A phenylalanine on a helix, with histidines and charged loop residues nearby, marks the site on the target, a transcriptional repressor NrdR-like N-terminal domain-containing protein from Candidatus Saccharibacteria bacterium. The binder is a 94-residue helical minibinder. All structures and binding effects are computed, and none is measured experimentally.

Target: MNCIYCGSATEVTNSRLQKRANQVWRRRHCKYCGATFTTAEAPDYSRSITLQGHSGALEPFSREKLFLSIYEACRHQKHATEAATALTDTVITKLLPYLRDATIQRSEVVLITQRILAHYDHFVAATYTAHHATTQK

Starting binder: GDEEEDAGLSEEEKRRKKRKYARKAARLLKQAQRAYRKYLEAMANGSPDAPEIRRELFELLDEAQKAKQKYQDYADKLGEDDNDDEILEYFPEV

Structure prediction before any mutation:
Amino acid sequence: MNCIYCGSATEVTNSRLQKRANQVWRRRHCKYCGATFTTAEAPDYSRSITLQGHSGALEPFSREKLFLSIYEACRHQKHATEAATALTDTVITKLLPYLRDATIQRSEVVLITQRILAHYDHFVAATYTAHHATTQK
Amino acid sequence: GDEEEDAGLSEEEKRRKKRKYARKAARLLKQAQRAYRKYLEAMANGSPDAPEIRRELFELLDEAQKAKQKYQDYADKLGEDDNDDEILEYFPEV
């Protein structure tokens, strides 16, 4: 991976498993400019998990869309971005046992998310639930 | 305005404000829960009122979260923990 500051090649000086997010965090050093920075190696869920809607429509599972749906429920909080990030990681971890042939139902993702949000903040959970009322097929 | 009134408040006044916003948040959440049930019924019946009920629901949820944030702000000023259980105790049961 190239240095984010100067574009030269970098080397890994340290690696750490971040279990909660299922990521490998790597410290990188650039010999050219002397900078250090951190990278994260994570599963590519959009290439590995399929989301099926109520109508039967298939699309790649998107961590980004899940994050946005949770963030919209959290947006009044001072630390909404950090909270939504951690909640998204927790939801992804909890949805994995529900996969069938690498596919999960949108209704299952919503249900799991509602449960996790209810333990976090009842007001956030109510807002998320309202956004995802059963009008979707 | 409101920020100036918050500055210089006694500890007793801060506790009154904390309780005020806890009660407001609880009322608004209860109202939002009722609006949510009306919205589900309107969708199930194909009611043309569903879009308006949805708008009211999200207004109530927005105001509930703002009131909760005010409660948390006063809890922080008093050095006290906050939690949803304390707020939910303000729901009338009888």

Each round mutates the parent, the best binder so far. Round 1 makes M43L in helix 1, where methionine grazes target Ala133, and Q69R in helix 2, where glutamine brushes target His76, Gln77 and Lys78. The variant is predicted to perform better and becomes the parent. Leu43 packs against target Ala133 and Thr135, and Arg69 against target Lys78, so firmer contact at either edge may explain the gain.

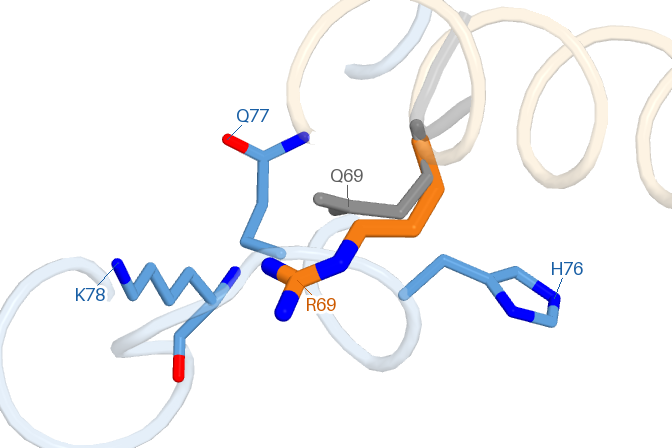
Q69R beside target His76, Gln77 and Lys78, with the old side chain gray, the new one orange and target residues blue. These views use one predicted model apiece and draw its polar contacts as dashes; the description keeps to bonds found in a majority of the models.

Round 2 combines L29Y, L61F, K68V and Q72N. Leu29 and Lys68 touch target Phe123, Lys68 also pairs with target Asp121, Leu61 rests on target Ala126 and Thr127, and Gln72 has no steady partner. These mutations yield a far looser predicted binder. No reliable pose emerges; aromatic crowding or the lost salt bridge could be responsible.

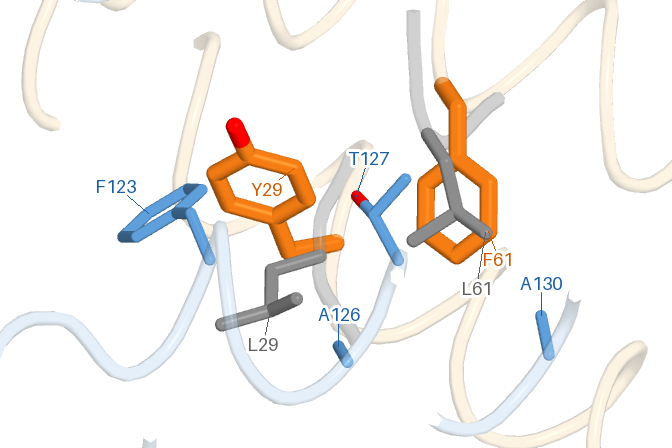
L61F and L29Y overlaid on the parent's pose, near target Phe123, Ala126 and Thr127.

Round 3 makes A25L and Q65Y. Both original residues touch target Phe123, and Gln65 also hydrogen-bonds to the target's Thr127 and Ala73 backbone. The pair confers greatly diminished predicted binding. The binder cannot be placed confidently, perhaps because the larger side chains lack room around the ring.

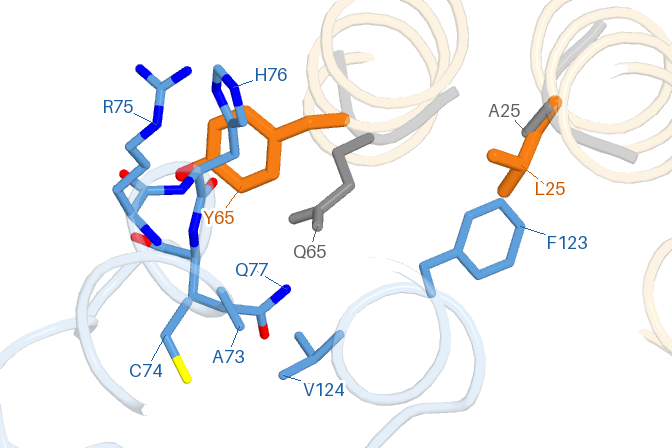
Q65Y and A25L overlaid on the parent's pose, near target Ala73, His76 and Phe123.

Round 4 introduces L40I, L61S, A64H and Q65L. Leu40 grazes target Ala133 and Thr134, while Leu61, Ala64 and Gln65 together cover target Phe123, Ala126 and Thr127. The variant is modelled as much the weaker binder. Its pose is uncertain, and polar serine and bulky histidine plausibly suit this largely nonpolar patch poorly.

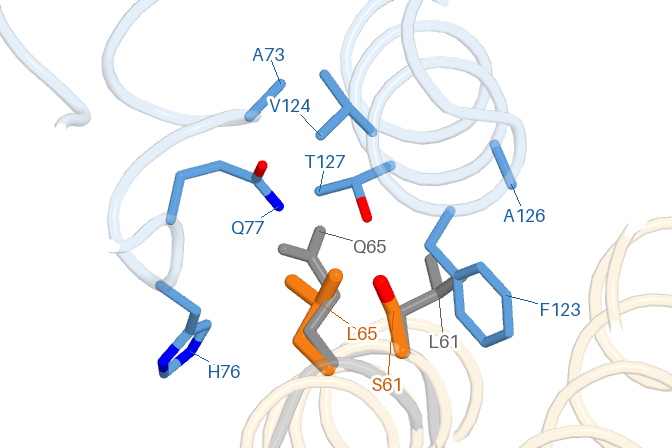
Q65L and L61S overlaid on the parent's pose, near target Phe123, Ala126 and Thr127.

Round 5 pairs D62E with I87V. Asp62 forms a salt bridge with target Arg75 and a hydrogen bond with target His76; Ile87, in helix 3, touches target Phe123. The computed verdict is sharply reduced binding. No dependable pose remains, suggesting that side-chain length matters at one or both positions even when the chemistry is conserved.

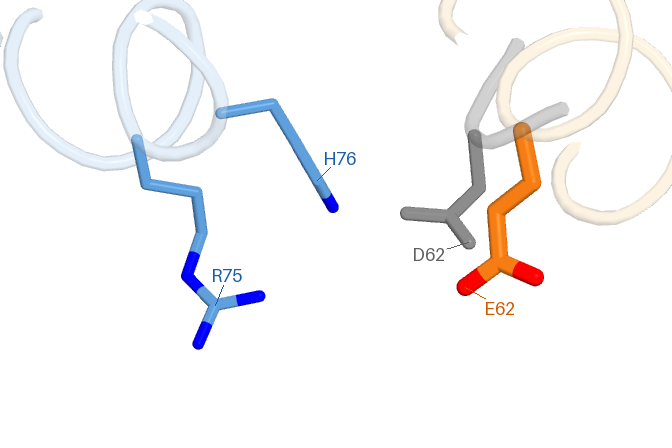
D62E beside target Arg75 and His76.

Round 6 makes A25V, Q65R, D76L and L88M. Ala25 and Gln65 flank target Phe123, Asp76 brushes target Lys78, and Leu88 lies against target His122. Predicted affinity worsens greatly. The placement is unresolved, though valine may crowd the ring and arginine may be repelled by the target's basic loop.

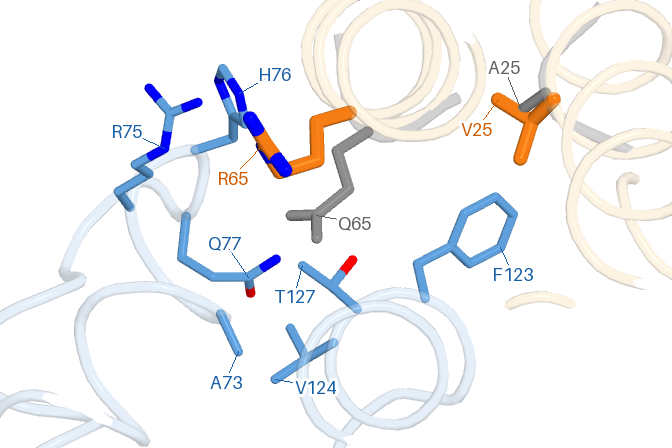
Q65R and A25V overlaid on the parent's pose, near target Arg75, His76 and Phe123.

Round 7 combines A25L, L29V, R54T and L57V. Ala25 and Leu29 meet target Phe123, Arg54 grazes target His131, and Leu57 covers target Ala130. The variant is predicted to perform far worse than the parent. It has no settled pose; valine's shorter reach and lower helix propensity could contribute, as could bulk at binder position 25.

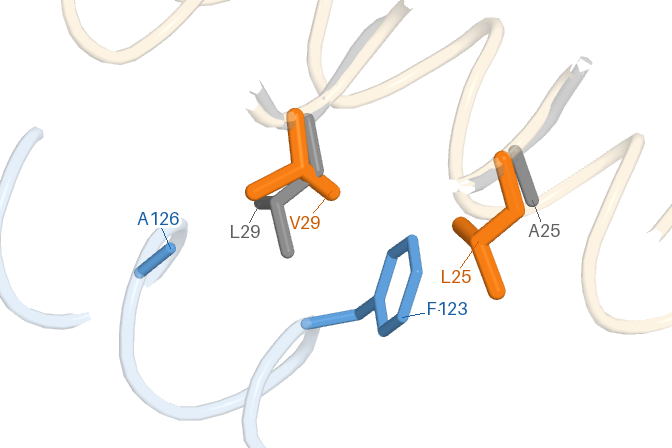
L29V and A25L overlaid on the parent's pose, near target Phe123 and Ala126.

Round 8 makes F58V and D84N. Phe58 lies on target Ala130 and His131. Asp84 hydrogen-bonds to target His122 and touches target Phe123, close to the like charge of target Asp121. The pair yields a much looser binder in the model. Val58 keeps only target His131, Asn84 has no steady contact, and binder Tyr36 loses target Ala130. These losses apparently outweigh any relief of charge repulsion.

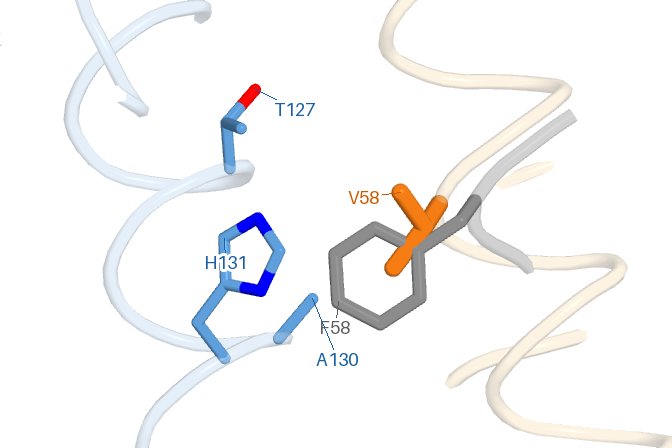
F58V beside target Thr127, Ala130 and His131.

Round 9 applies F58Y and D62F, changing the ring on target Ala130 and His131 and the acid paired with target Arg75. Judged against the parent, they confer severely diminished predicted binding. No trustworthy pose results. Phenylalanine cannot form the salt bridge, a plausible cause, although tyrosine's hydroxyl may also interfere.

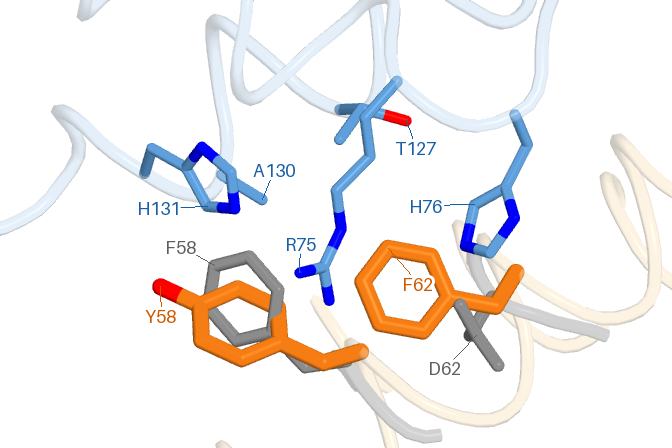
F58Y and D62F beside target Arg75, His76, Ala130 and His131.

Round 10 makes Y36R and L40A in helix 1. Tyr36 rests on target Thr129 and Ala130, and Leu40 skims target Ala133 and Thr134. The variant is expected to be the weaker binder by far. Its position is undefined, possibly because both mutations reduce nonpolar cover at the end of the target helix.

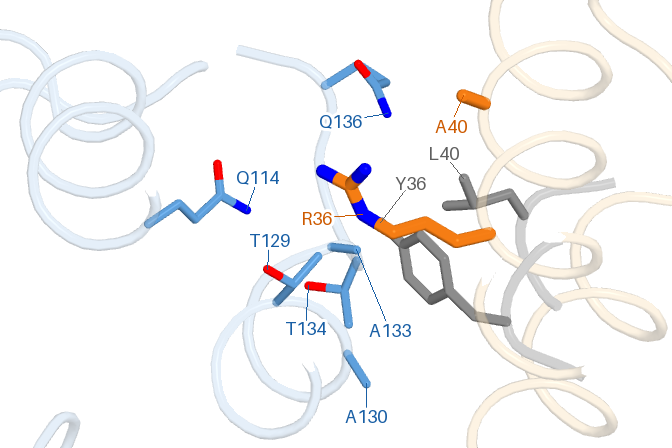
Y36R and L40A beside target Thr129, Ala130, Ala133 and Thr134.

Round 11 joins L61F, at the leucine on target Ala126 and Thr127, with K68R, at the lysine on target Asp121 and Phe123. The predicted verdict is greatly reduced binding. No clear pose forms. Since arginine preserves the charge, phenylalanine's bulk is the likelier cause, but it is not tested alone.

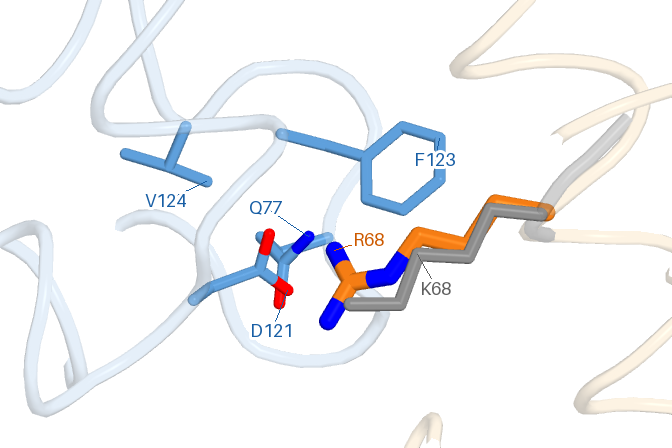
K68R overlaid on the parent's pose, near target Asp121 and Phe123.

Round 12 introduces L57Q, A64G, Q65I and D76E. Leu57 touches target Ala130, Ala64 and Gln65 touch target Phe123, and Asp76 grazes target Lys78. Computed affinity worsens. The binder shifts to a different pose: Gln57 brushes target Asp121, Gly64 has no steady partner, Ile65 meets target His79, and Glu76 bonds with target Arg27 and Thr38. These contacts seem a poor substitute for the original packing.

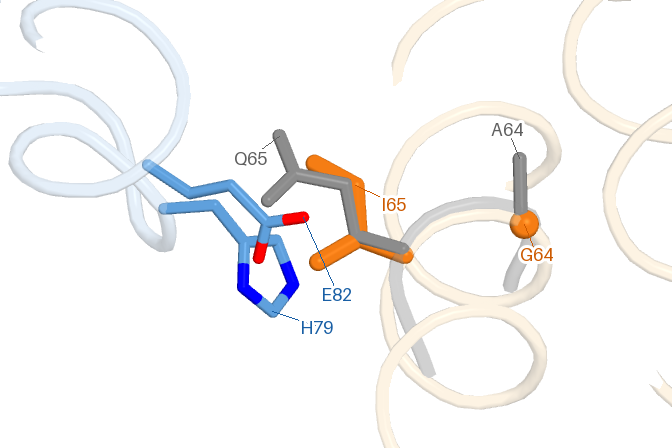
Q65I and A64G near target His79 and Glu82, with the parent overlaid on the variant's pose.

Round 13 makes Y39H and D84E. Tyr39 leans on target Ala133, and Asp84 hydrogen-bonds to target His122. The variant is predicted to perform on par with the parent and is not kept. His39 only skims target Ala133 and Thr134, while Glu84 preserves the hydrogen bonds, suggesting that either acid can serve.

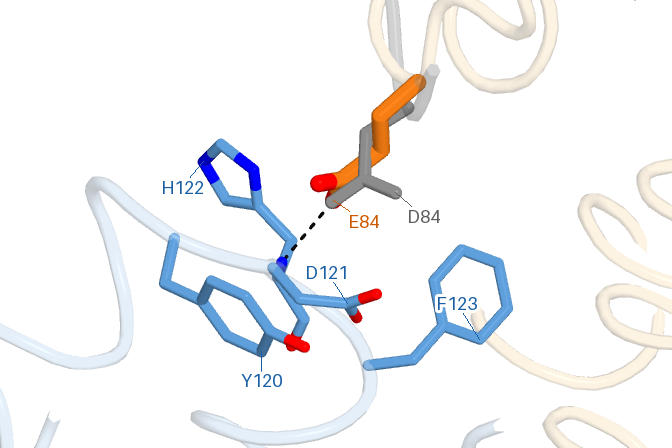
D84E beside target Asp121, His122 and Phe123.

Round 14 applies L57A and Q65G, trimming the leucine on target Ala130 and the glutamine contacting target Ala73, His76, Phe123 and Thr127. This yields a far looser predicted binder. It lacks a reliable pose, and lost contacts or glycine's flexibility could be responsible; the pair does not show which mutation matters.

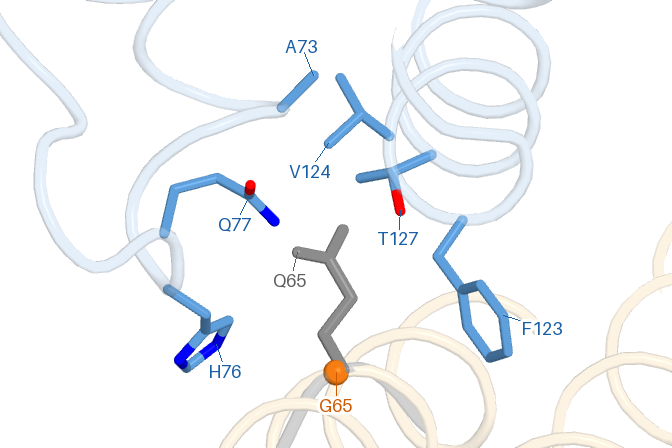
Q65G overlaid on the parent's pose, near target Ala73, His76, Phe123 and Thr127.

Round 15 makes Q72G and D76E. Gln72 has no lasting contact, and Asp76 just reaches target Lys78. The mutations confer essentially no change in predicted binding, so the parent stays. Glu76 gains a salt bridge to that lysine while binder Asp84 loses contact with target Phe123, and the effects may cancel.

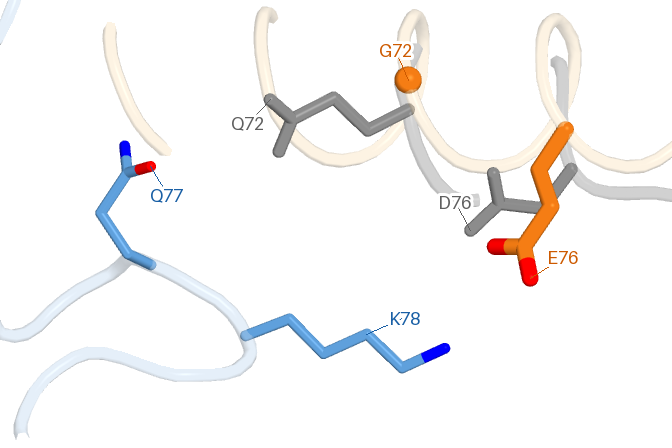
D76E and Q72G beside target Gln77 and Lys78.

Round 16 combines L29E, L40E, L57N and D84E. Leu29 touches target Phe123, Leu40 grazes target Ala133, Leu57 covers target Ala130, and Asp84 bonds to target His122. The variant is modelled as a much weaker binder. No pose is well supported. Because D84E is tolerated in round 13, replacing leucines with polar residues is the more probable cause.

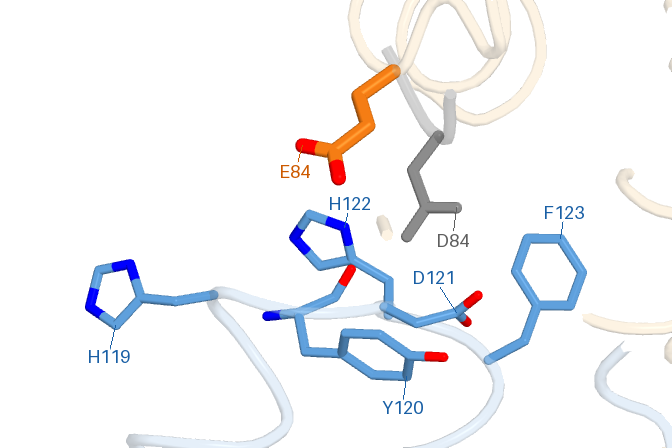
D84E overlaid on the parent's pose, near target Asp121, His122 and Phe123.

Round 17 makes Y36I, L61V, Q65G and Q72S. Tyr36 lies on target Thr129 and Ala130, Leu61 on target Ala126 and Thr127, Gln65 bonds to target Ala73 and Thr127, and Gln72 is unengaged. The computed verdict is improved binding, and all four mutations are kept. Ile36 meets target Ala126 and Thr129, and Val61 adds target Ala130. Gly65 merely brushes target His76 and Phe123, as Ser72 does target Lys78. Binder Leu29 and Leu40 gain packing against target His122 and Ala133, respectively. Smaller side chains may let the helices settle closer, though no single mutation can be credited. Gln65 is dispensable in this setting, which points toward L57A as the liability in round 14.

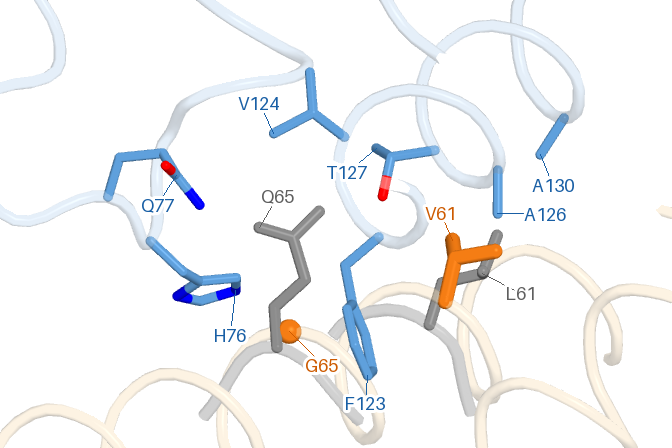
Q65G and L61V beside target His76, Phe123, Ala126, Thr127 and Ala130.

This variant is the best design overall and is predicted to bind better than the start, with a confidently modelled interface. It carries M43L and Q69R from round 1, together with Y36I, L61V, Q65G and Q72S.

Final binder: GDEEEDAGLSEEEKRRKKRKYARKAARLLKQAQRAIRKYLEALANGSPDAPEIRRELFELVDEAGKAKRKYSDYADKLGEDDNDDEILEYFPEV

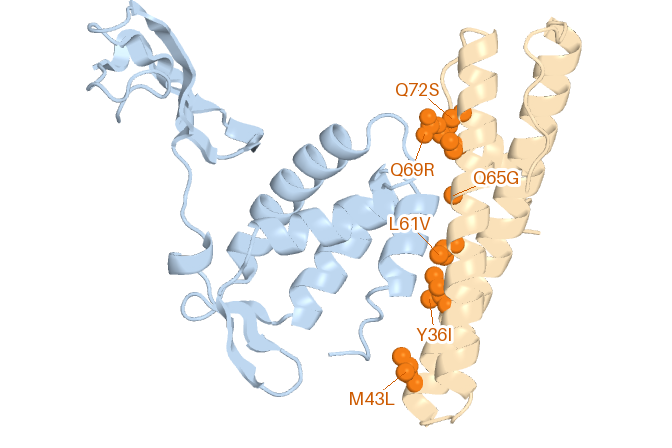
The final complex, with the target pale blue, the binder pale orange and side chains that differ from the start as orange spheres.

The predictions favor a close nonpolar fit along the target helix, although every preference is inferred from combined mutations. Binder Ala25, Leu29, Ala64, Ile87 and the Lys68 side chain surround target Phe123. Binder Ile36, Leu57, Phe58 and Val61 cover the stretch from target Ala126 to His131, with a compact aliphatic residue favored at position 61. Around this core, the favored designs pair binder Asp62 with target Arg75, binder Lys68 with target Asp121, and an acid at binder position 84 with target His122, while binder Arg69 lies against target His76 and Lys78. Binder position 65 accepts glutamine or, alongside the other round 17 mutations, glycine. The predictions disfavor binders that add bulk at positions 25, 61 or 64, shorten Leu57 or Phe58, make the core leucines polar, or replace Asp62.